# Designing an antibody Fv against a DUF2241 domain-containing protein

Target, a DUF2241 domain-containing protein: MSGERDLDKLQRHLAPTLHPETFVYCSFPDFRLPPGLEPICTFREAEGLTAIVEQAAADRVEVPHVFKARMITLTVHSSLEAIGLLASVATSLATAGIPCNAVAAYHHDHLFVPNELADQALSVLHGIATDRASMPTAAR

Starting Fv, numbered sequentially along each chain: VH: QVQLQQPGAELVKPGASVRLSCKASGYTFTDYYMYWVRQRPGQGLQSIGGIDPEDGETNFNERFKTKATLTVDKSSSIAYLQLNSLTSEDSAVYYCTRGQLGSNSPILEYWGQGTLVTVSA VL: DIQMTQTTSSLSASLGDRVTISCRASQDVYGQLNWYQQKPDGTVKLLIYYAKKLHSGVSSRFSGSGSGTDYSLTIKNLEQEDIATYFCQQALRHSGTFGGGTKLEIK

The two are predicted to dock like this:
């Protein structure tokens, strides 16, 4: 079993990292990608192939997109069987009025938040780790 | 209910400029791209371009890059198309039309009734 | 830029007929193909997006098909209200290029 499962430990060591690129979401109804896109993530849905790509790539080939986002990686190594981490993170961001779309990948959870709210999102996430680090274990 | 209200007609002289308005209601104006489409008499639809009302980002079909300017007034939920250096070839119906939520895809879900621009000496 | 061609500019049919309107793109549009109806009074409505998806409130008598460069709109059980001009449009790029239109008349 790889990765940490203990919610308190995960929150204390969350270690969020904000990536410099801007990402966008695209959808392709025939499940084929036009050339010039190198998606960081794809997901097959009933309506088509979802692709998360760098905004620069989509704009270069003039492909339409939605949700201009920044990616925050939670660098703590979480188990895919861990309970409550994404729920806790998403709730904290929602309380601050920040949309959050998550990819729970093999090694890390990655968050996609609106480009204009990225610094605020990072501050909220740092607050989770700082608050948990100073809290006595019995009080959790 | 989504509504896009346009004036019915504009009469303008050759060489002048005109600014066409599109008053949006029934939805959050800044959440949707606004597109403009031209139709000359007896002809098909031509996409002009679109604007994101949130930040003013635009896209244009190449043929309209110097002819047209797109702007918005966020506070009144009005989109504008300005046409410059008008000639008789610019006489047409001009539609505003709204895209999908948060998307700059030209999937044009709701259309205004169009403004007839007549360029006449 | 991507050019859209509707070779049939005008089509006559009888009430109750099934009609098919064709559209060809100058290059693969990856299923990003929409259909619009323009009534004689100038009113425009989206019918089909993503080649095959019926827009909300549109009659199931309308359907779309095709892939790559070749697409079609089919209207079943033709009704008087279907008198209109039908336009295809590529949505692979935000340029959103339209075809020339196919005018449908009832004889």
């Amino acid at each position: 079993m790889s990765g940490e499962r203990d919610l308190d430990k995960l929150q204390r060591h969350l270690a969020p990292t904000l990536h410099p690129e801007t990402f966008v979401y695209c959808s392709f109804p025939d499940f084929r990608l036009p050339p010039g896109l190198e998606p960081i993530c794809t997901f097959r849905e009933a309506e088509g192939l979802t692709a998360i790509v760098e905004q620069a790539a989509a704009d270069r080939v003039e492909v339409p997109h939605v949700f201009k986002a920044r990616m925050i990686t939670l660098t703590v190594h979480s188990s895919l069987e861990a309970i409550g981490l994404l729920a806790s993170v998403a709730t904290s961001l929602a309380t601050a009025g920040i949309p959050c779309n998550a990819v729970a990948a093999y090694h890390h959870d990655h968050l996609f938040v609106p480009n204009e709210l990225a610094d605020q999102a990072l501050s909220v996430l740092h607050g989770i780790a700082t608050d948990r680090a100073s809290m006595p274990t019995a009080a959790r | 209910q989504v509504q896009l209200q346009q004036p019915g007609a504009e009469l303008v002289k050759p060489g002048a400029s005109v600014r066409l308005s599109c008053k949006a209601s029934g939805y959050t104006f800044t959440d949707y791209y606004m597109y403009w489409v031209r139709q000359r008499p007896g002809q098909g639809l031509q996409s002009i371009g679109g604007i994101d009302p949130e930040d003013g980002e635009t896209n244009f079909n190449e043929r309209f890059k110097t002819k047209a300017t797109l702007t918005v007034d966020k506070s009144s939920s009005i989109a504008y198309l300005q046409l410059n250096s008008l000639t008789s070839e610019d006489s047409a119906v001009y539609y505003c039309t709204r895209g999908q939520l948060g998307s700059n895809s030209p999937i044009l879900e709701y259309w205004g009734q169009g403004t007839l621009v007549t360029v006449s000496a | 830029d991507i050019q859209m061609t509707q070779t049939t500019s005008s089509l006559s049919a009888s009430l109750g007929d099934r009609v098919t309107i064709s559209c060809r793109a100058s290059q693969d549009v990856y299923g990003q193909l929409n259909w619009y109806q323009q009534k004689p009074d100038g009113t425009v409505k989206l019918l089909i997006y993503y080649a095959k998806k019926l827009h909300s409130g549109v009659s199931s008598r309308f359907s779309g098909s095709g892939s790559g460069t070749d697409y079609s709109l089919t209207i079943k059980n033709l009704e008087q209200e279907d008198i209109a001009t039908y336009f295809c449009q590529q949505a692979l790029r935000h340029s959103g290029t339209f075809g020339g239109g196919t005018k449908l008349e009832i004889k």

All structures here are computed, so every effect on binding is a prediction rather than a measurement.

## The VL loops and their VH neighbors

Q: VH Gly102 to Asp, VH Ser103 to Thr and VL Arg93 to Lys: keep or toss?

A: Either; predicted binding is about the same, and the starting design remains the parent. In CDR-H3, Thr103 gains a hydrogen bond to the target's His65 backbone and contact with Val66, while Asp102 stays as peripheral as glycine. In CDR-L3, Lys93 adds a salt bridge to target Glu62. These new contacts bring no net gain.

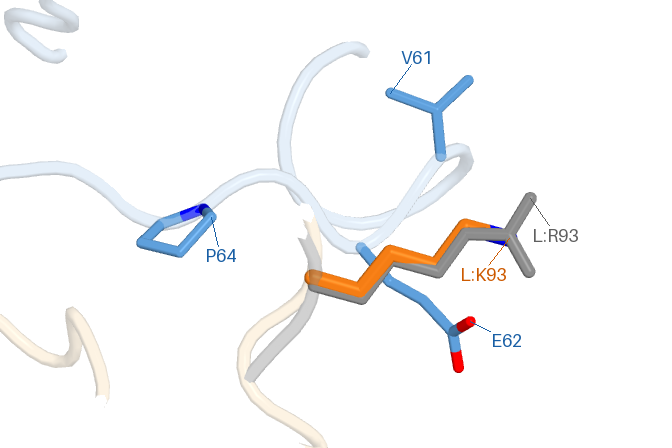
VL Arg93 to Lys near target Val61, Glu62 and Pro64, with the old side chain gray, the new one orange and target residues blue. The close-ups each come from a single predicted structure, whose polar contacts are dashed; the discussion ignores those that don't recur across predictions.

Q: Do VL Tyr30 to Gln, Tyr50 to Leu and Arg93 to Phe make the Fv bind better?

A: No, it is predicted to bind far worse. In the parent, Tyr30 lies against target Arg32, Leu33 and Pro34, Tyr50 against Pro29, and Arg93 against Glu62. Aromatic rings suit prolines, so losing the tyrosines may hurt, but the variant cannot be placed reliably enough to tell.

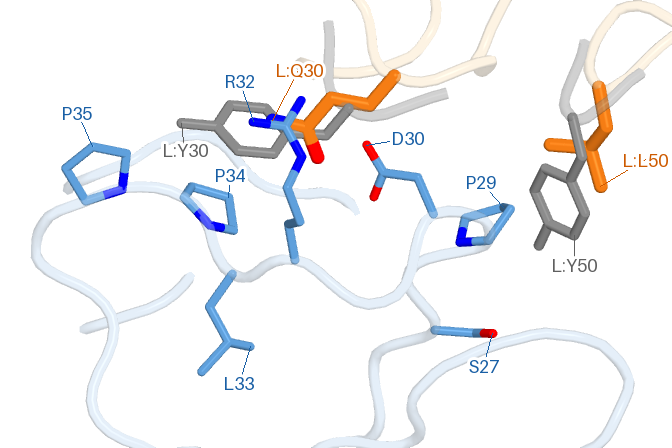
VL Tyr30 to Gln and Tyr50 to Leu beside target Pro29, Arg32 and Pro34.

Q: Are VH Glu109 to Leu and VL Gly31 to Leu a gain-of-affinity pair?

A: Yes, predicted affinity improves, and this becomes the parent. Leu31 in CDR-L1 covers target Pro29 and Asp30, which glycine only grazes. Position 109 makes no lasting contact with either side chain, though an indirect effect is possible. Elsewhere, VH Asp52 gains a salt bridge to target Lys68, and VL Gln32 loses its hydrogen bond to the target's Ser27 backbone.

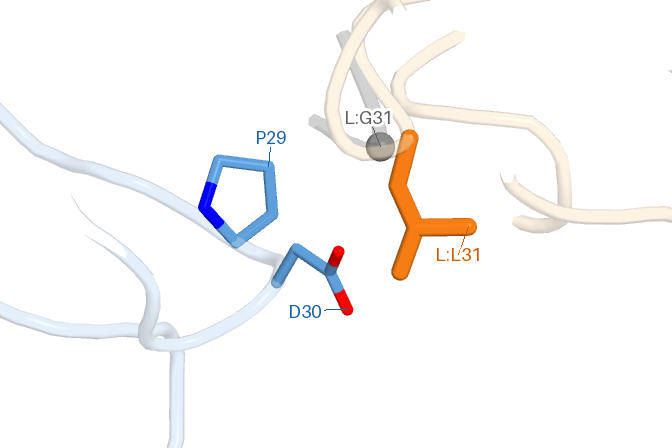
VL Gly31 to Leu beside target Pro29 and Asp30.

Q: VL Gln32 to Met and Leu92 to Phe: keep or toss?

A: Keep; modeled binding improves, and both mutations join the parent. Met32 holds glutamine's contact with target Pro29 using a less polar side chain. Phe92 settles against target Pro34 and Val63, which leucine hardly reaches. Better coverage of this nonpolar patch is a plausible reason, though either mutation could be responsible.

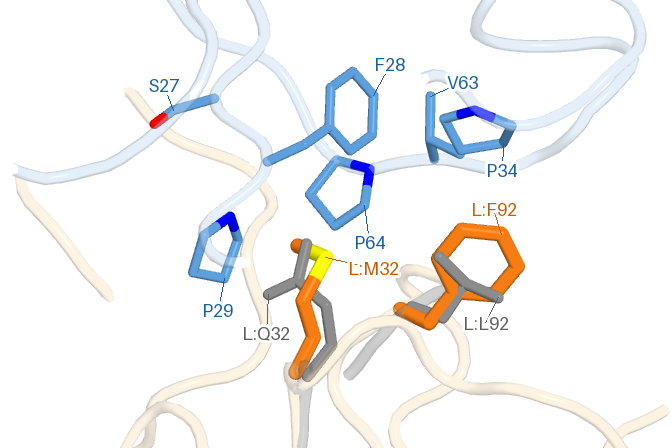
VL Leu92 to Phe and Gln32 to Met among target Pro29, Pro34 and Val63.

Q: Do VH Tyr33 to His and VL Leu31 to Ala strengthen binding?

A: No, predicted binding stays about level, so the parent stands. His33 in CDR-H1 gives up tyrosine's hydrogen bond to target Lys68. Ala31 still meets target Asp30 but leaves Pro29, while VL Met32 picks up target Phe28. Neither lost contact looks essential.

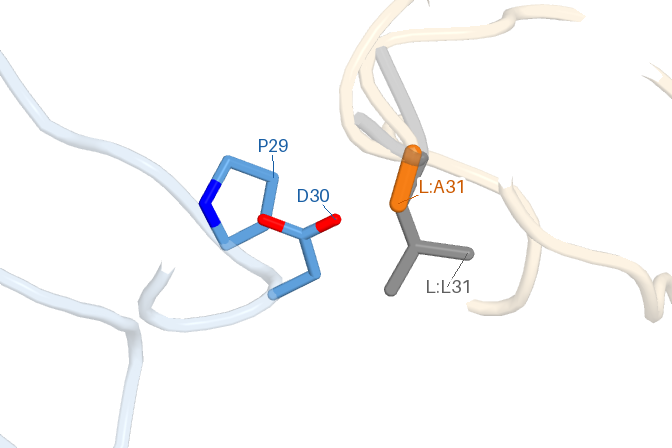
VL Leu31 to Ala beside target Pro29 and Asp30.

Q: Do VH Ser105 to Pro and VL Phe92 to Leu raise affinity?

A: No, computed affinity falls sharply. Leu92 withdraws from close contact with target Pro34 and Val63. Pro105 meets target Pro64 as serine does, but neighboring VH Asn104 loses a hydrogen bond to the target's His65 backbone. Proline may be bending CDR-H3 while the smaller leucine leaves a gap.

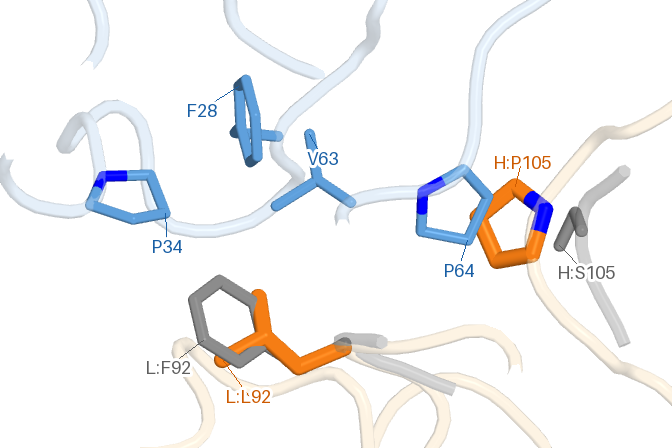
VL Phe92 to Leu and VH Ser105 to Pro near target Pro34, Val63 and Pro64.

Q: VL Asp28 to Val, Tyr30 to Leu and Leu31 to Arg: keep or toss?

A: Toss; predicted binding is much weaker. Val28 forfeits the salt bridge to target Arg32, although it also removes a like charge near target Asp30. Leu30 retains contact with target Arg32 and Pro34, and Arg31 bonds to Asp30 and the Pro29 backbone. VL Phe92, however, slips off target Val63. The new polar bonds apparently cannot offset what is lost.

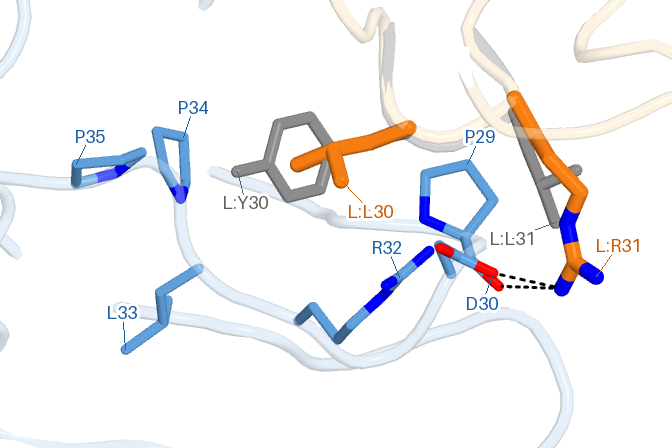
VL Tyr30 to Leu and Leu31 to Arg along the target loop from Pro29 to Pro35.

## CDR-H3 and the target loop around His65

Q: Do VH Asn104 to Tyr and VL Phe92 to Leu improve binding?

A: No, the variant is predicted to bind worse. Asn104 hydrogen-bonds to target His65 both through its backbone and through its amide. Tyr104 keeps the backbone pairing and bonds to target Lys68, but loses the amide's bonds. Leu92 again sits loosely by target Pro34 and Val63, so either change may be costly.

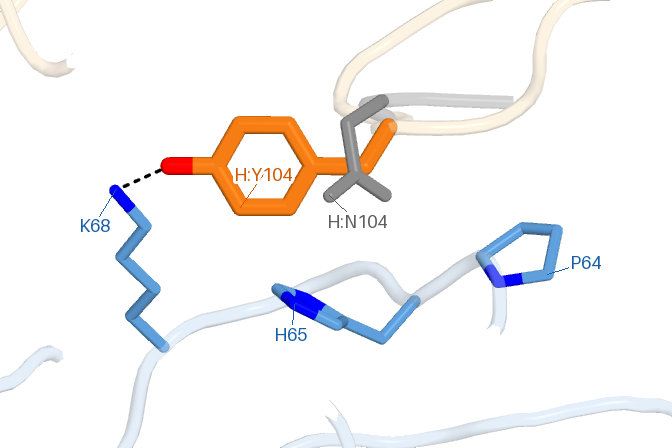
VH Asn104 to Tyr near target Pro64, His65 and Lys68.

Q: Are VH Ser103 to Tyr and VL Tyr30 to Leu gain-of-affinity mutations?

A: No, predicted affinity drops steeply. In the parent, Ser103 bonds to the target's His65 backbone and touches Val66, while Tyr30 covers target Arg32 and Pro34. The variant yields no trustworthy bound structure, so its contacts cannot explain the drop.

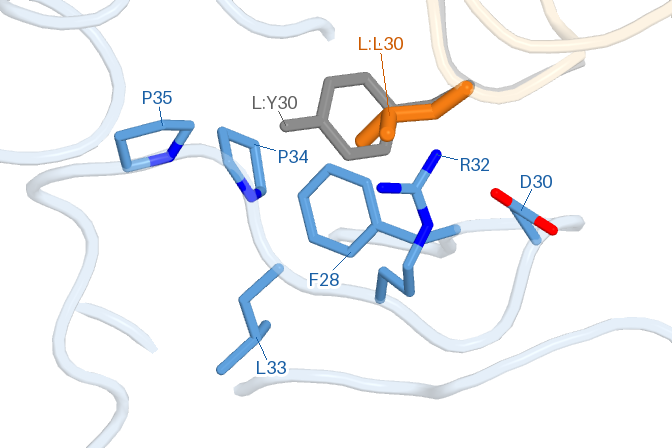
VL Tyr30 to Leu beside target Arg32, Leu33 and Pro34.

Q: VH Ser103 to Tyr and Asn104 to Lys: keep or toss?

A: Toss; modeled binding worsens greatly. Tyr103 still touches target Val66 and Lys104 touches His65, but their hydrogen bonds to His65 are gone, including the backbone pairing. Short polar side chains probably let the loop approach the target's main chain in a way these long ones do not.

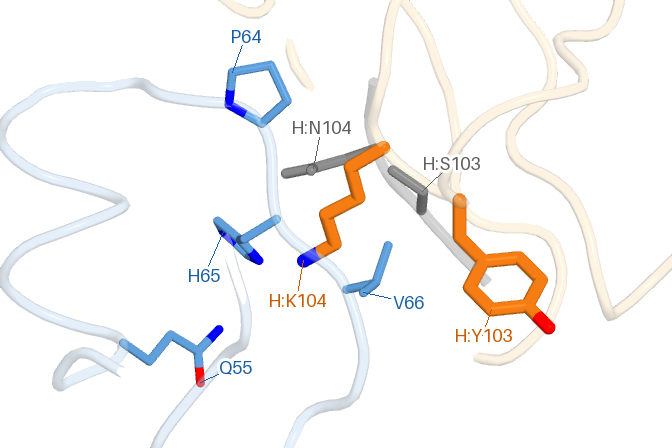
VH Asn104 to Lys and Ser103 to Tyr near target Pro64, His65 and Val66.

Q: Do VH Ser103 to Arg and Asn104 to Pro make binding tighter?

A: No, it is expected to be far weaker. Pro104 rests against target Pro64, His65 and Val66, but has neither a backbone NH nor a side-chain amide for hydrogen bonding. Arg103 only skims target Val66. Both positions lose their bonds to His65, and nonpolar contact seems a poor substitute.

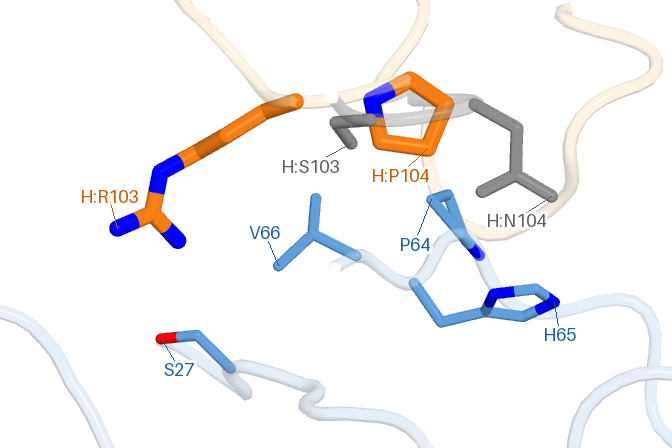
VH Asn104 to Pro and Ser103 to Arg near target Pro64, His65 and Val66.

Q: Do VH Asn104 to Ile and VL Leu31 to Lys increase affinity?

A: No, they reduce predicted affinity. Ile104 preserves the backbone pairing with target His65 but cannot make the amide's bonds. Lys31 trades contact with target Pro29 for a salt bridge to Asp30. Like Tyr104, Ile104 accompanies a milder loss than Lys104 or Pro104, hinting that the backbone pairing matters.

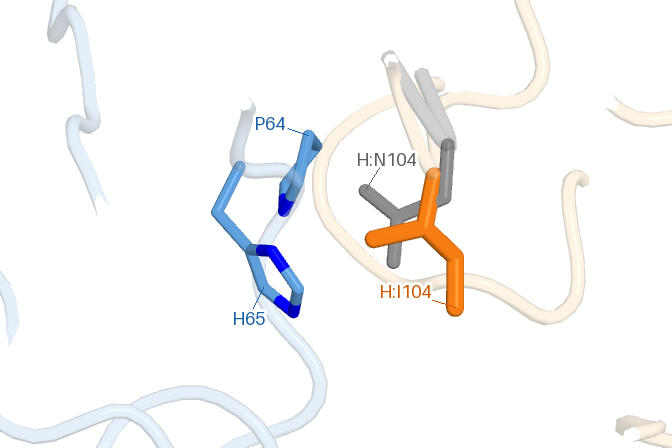
VH Asn104 to Ile beside target Pro64 and His65.

## Around target Pro29, Glu62 and Lys68

Q: VL Leu31 to Met, Tyr50 to Arg and Ala91 to Gly: keep or toss?

A: Either; computed binding hardly moves, and the parent is retained. Met31 covers target Pro29 and Asp30 as leucine does. Arg50 in CDR-L2 stays against Pro29 and adds hydrogen bonds to target Ser27 and the Glu47 backbone. Position 91 remains at the fringe of target Pro64. A ring at position 50 thus appears dispensable.

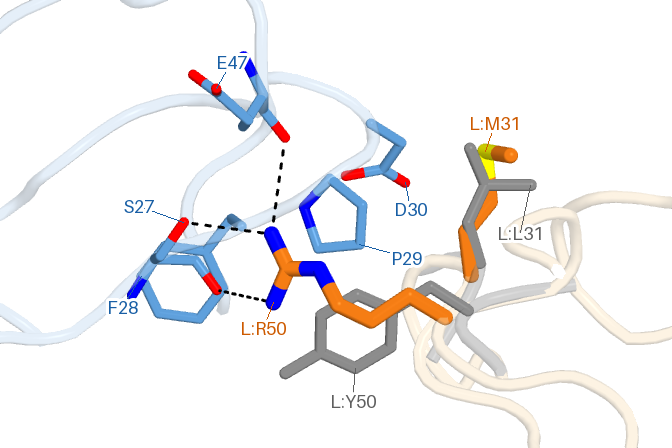
VL Tyr50 to Arg and Leu31 to Met near target Ser27, Pro29, Asp30 and Glu47.

Q: Do VH Ser103 to Gly and VL Tyr30 to Arg help the Fv bind?

A: No, predicted binding declines. Gly103 loses serine's hydrogen bond to the target's His65 backbone. Arg30 reaches target Asp30, but leaves Pro34 and brings a positive charge close to target Arg32. Repulsion, lost ring contact and the missing hydroxyl could each contribute.

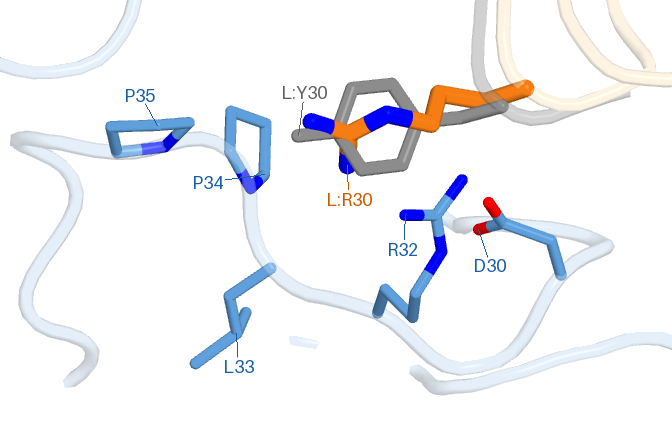
VL Tyr30 to Arg near target Asp30, Arg32 and Pro34.

Q: Are VH Tyr33 to Trp, VL Arg93 to Lys and VL His94 to Leu a gain-of-affinity set?

A: Yes, predicted affinity improves, and all three enter the parent. Leu94 keeps histidine's backbone pairing with target Glu62 and extends its contact to Val63 and Pro64, a good match for a nonpolar side chain. Lys93 stays against Glu62 and bonds to the target's Val61 backbone. Trp33 and VH Asp52 no longer bond to target Lys68. The CDR-L3 fit is a likely reason, but no mutation is tested alone.

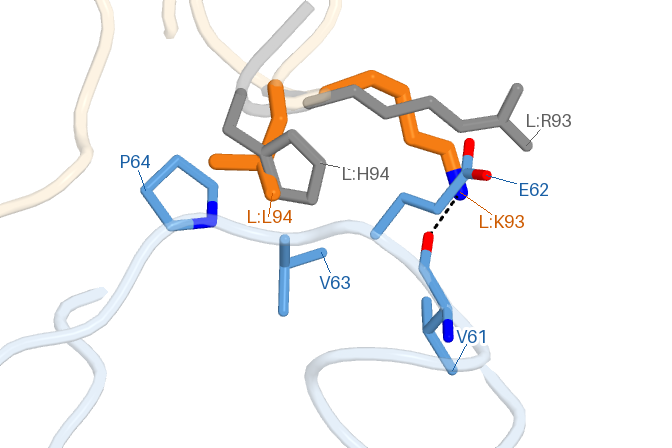
VL His94 to Leu and Arg93 to Lys along target Val61 to Pro64.

Q: VH Asp55 to Glu and Gly102 to Ala: keep or toss?

A: Either; predicted binding is essentially unchanged, so the parent stays. Glu55 in CDR-H2 preserves the salt bridge to target Lys68, though it nears the like-charged target Glu116. Ala102 merely brushes target Val66. Either acid seems able to serve Lys68.

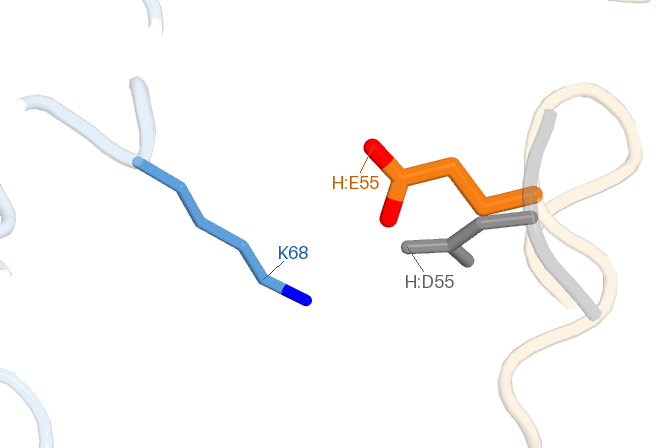
VH Asp55 to Glu beside target Lys68.

Q: Do VH Gly102 to Lys and Ser103 to Arg give better binding?

A: No, modeled binding is worse. Lys102 remains marginal, and Arg103 moves against target Val66, which serine only grazes in this parent. Next door, VH Asn104 loses its side-chain hydrogen bonds to target His65, suggesting that long, charged neighbors disturb its position.

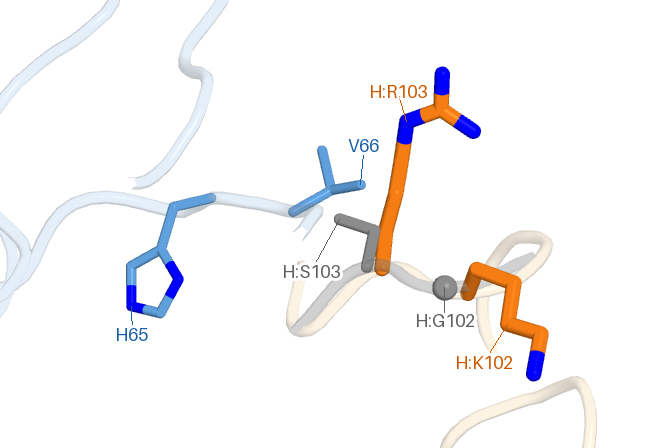
VH Ser103 to Arg and Gly102 to Lys near target His65 and Val66.

## The interface as a whole

The best design carries VH Tyr33 to Trp and Glu109 to Leu, with VL Gly31 to Leu, Gln32 to Met, Leu92 to Phe, Arg93 to Lys and His94 to Leu. It is predicted to bind far better than the starting Fv, with a confidently modeled interface.

Final Fv: VH: QVQLQQPGAELVKPGASVRLSCKASGYTFTDYWMYWVRQRPGQGLQSIGGIDPEDGETNFNERFKTKATLTVDKSSSIAYLQLNSLTSEDSAVYYCTRGQLGSNSPILLYWGQGTLVTVSA VL: DIQMTQTTSSLSASLGDRVTISCRASQDVYLMLNWYQQKPDGTVKLLIYYAKKLHSGVSSRFSGSGSGTDYSLTIKNLEQEDIATYFCQQAFKLSGTFGGGTKLEIK

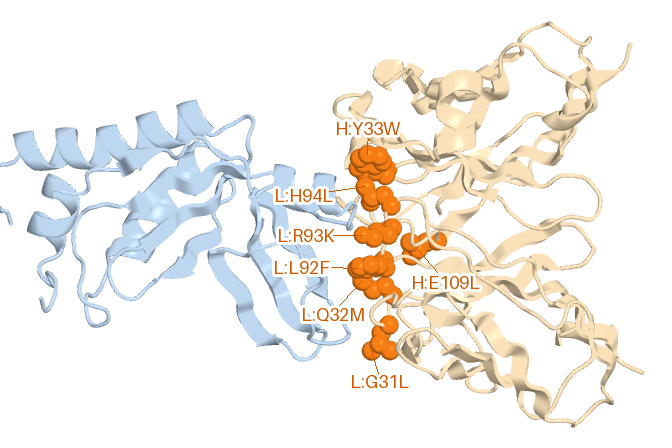
The final complex, with the target pale blue, the Fv pale orange and side chains that differ from the start as orange spheres.

Because mutations come in groups, preferences at single positions are inferences. The predictions favor nonpolar VL side chains over the target's prolines and Val63: Tyr30 on Pro34 and Arg32, Leu31 and Met32 on Pro29, Phe92 on Pro34 and Val63, and Leu94 on Val63 and Pro64. Every variant that replaces Tyr30 or Phe92 fares worse, whereas VL 31 appears to accept Ala or Met, and VL 50 accepts Arg.

They also favor hydrogen bonds to the target's main chain, from VL 94 to Glu62 and from VH Asn104 to His65. Asparagine outperforms each alternative tried at VH 104, and fits best beside a small hydroxyl side chain, Ser or Thr, at VH 103. Acids at VH 55 and 57 pair with target Lys68, VL Asp28 pairs with target Arg32, and a long basic side chain at VL 93 lies along target Glu62.

The predictions argue against proline at VH 104 or 105, bulky residues at VH 103, and positive charge at VL 30 or 31, even where it forms a new salt bridge.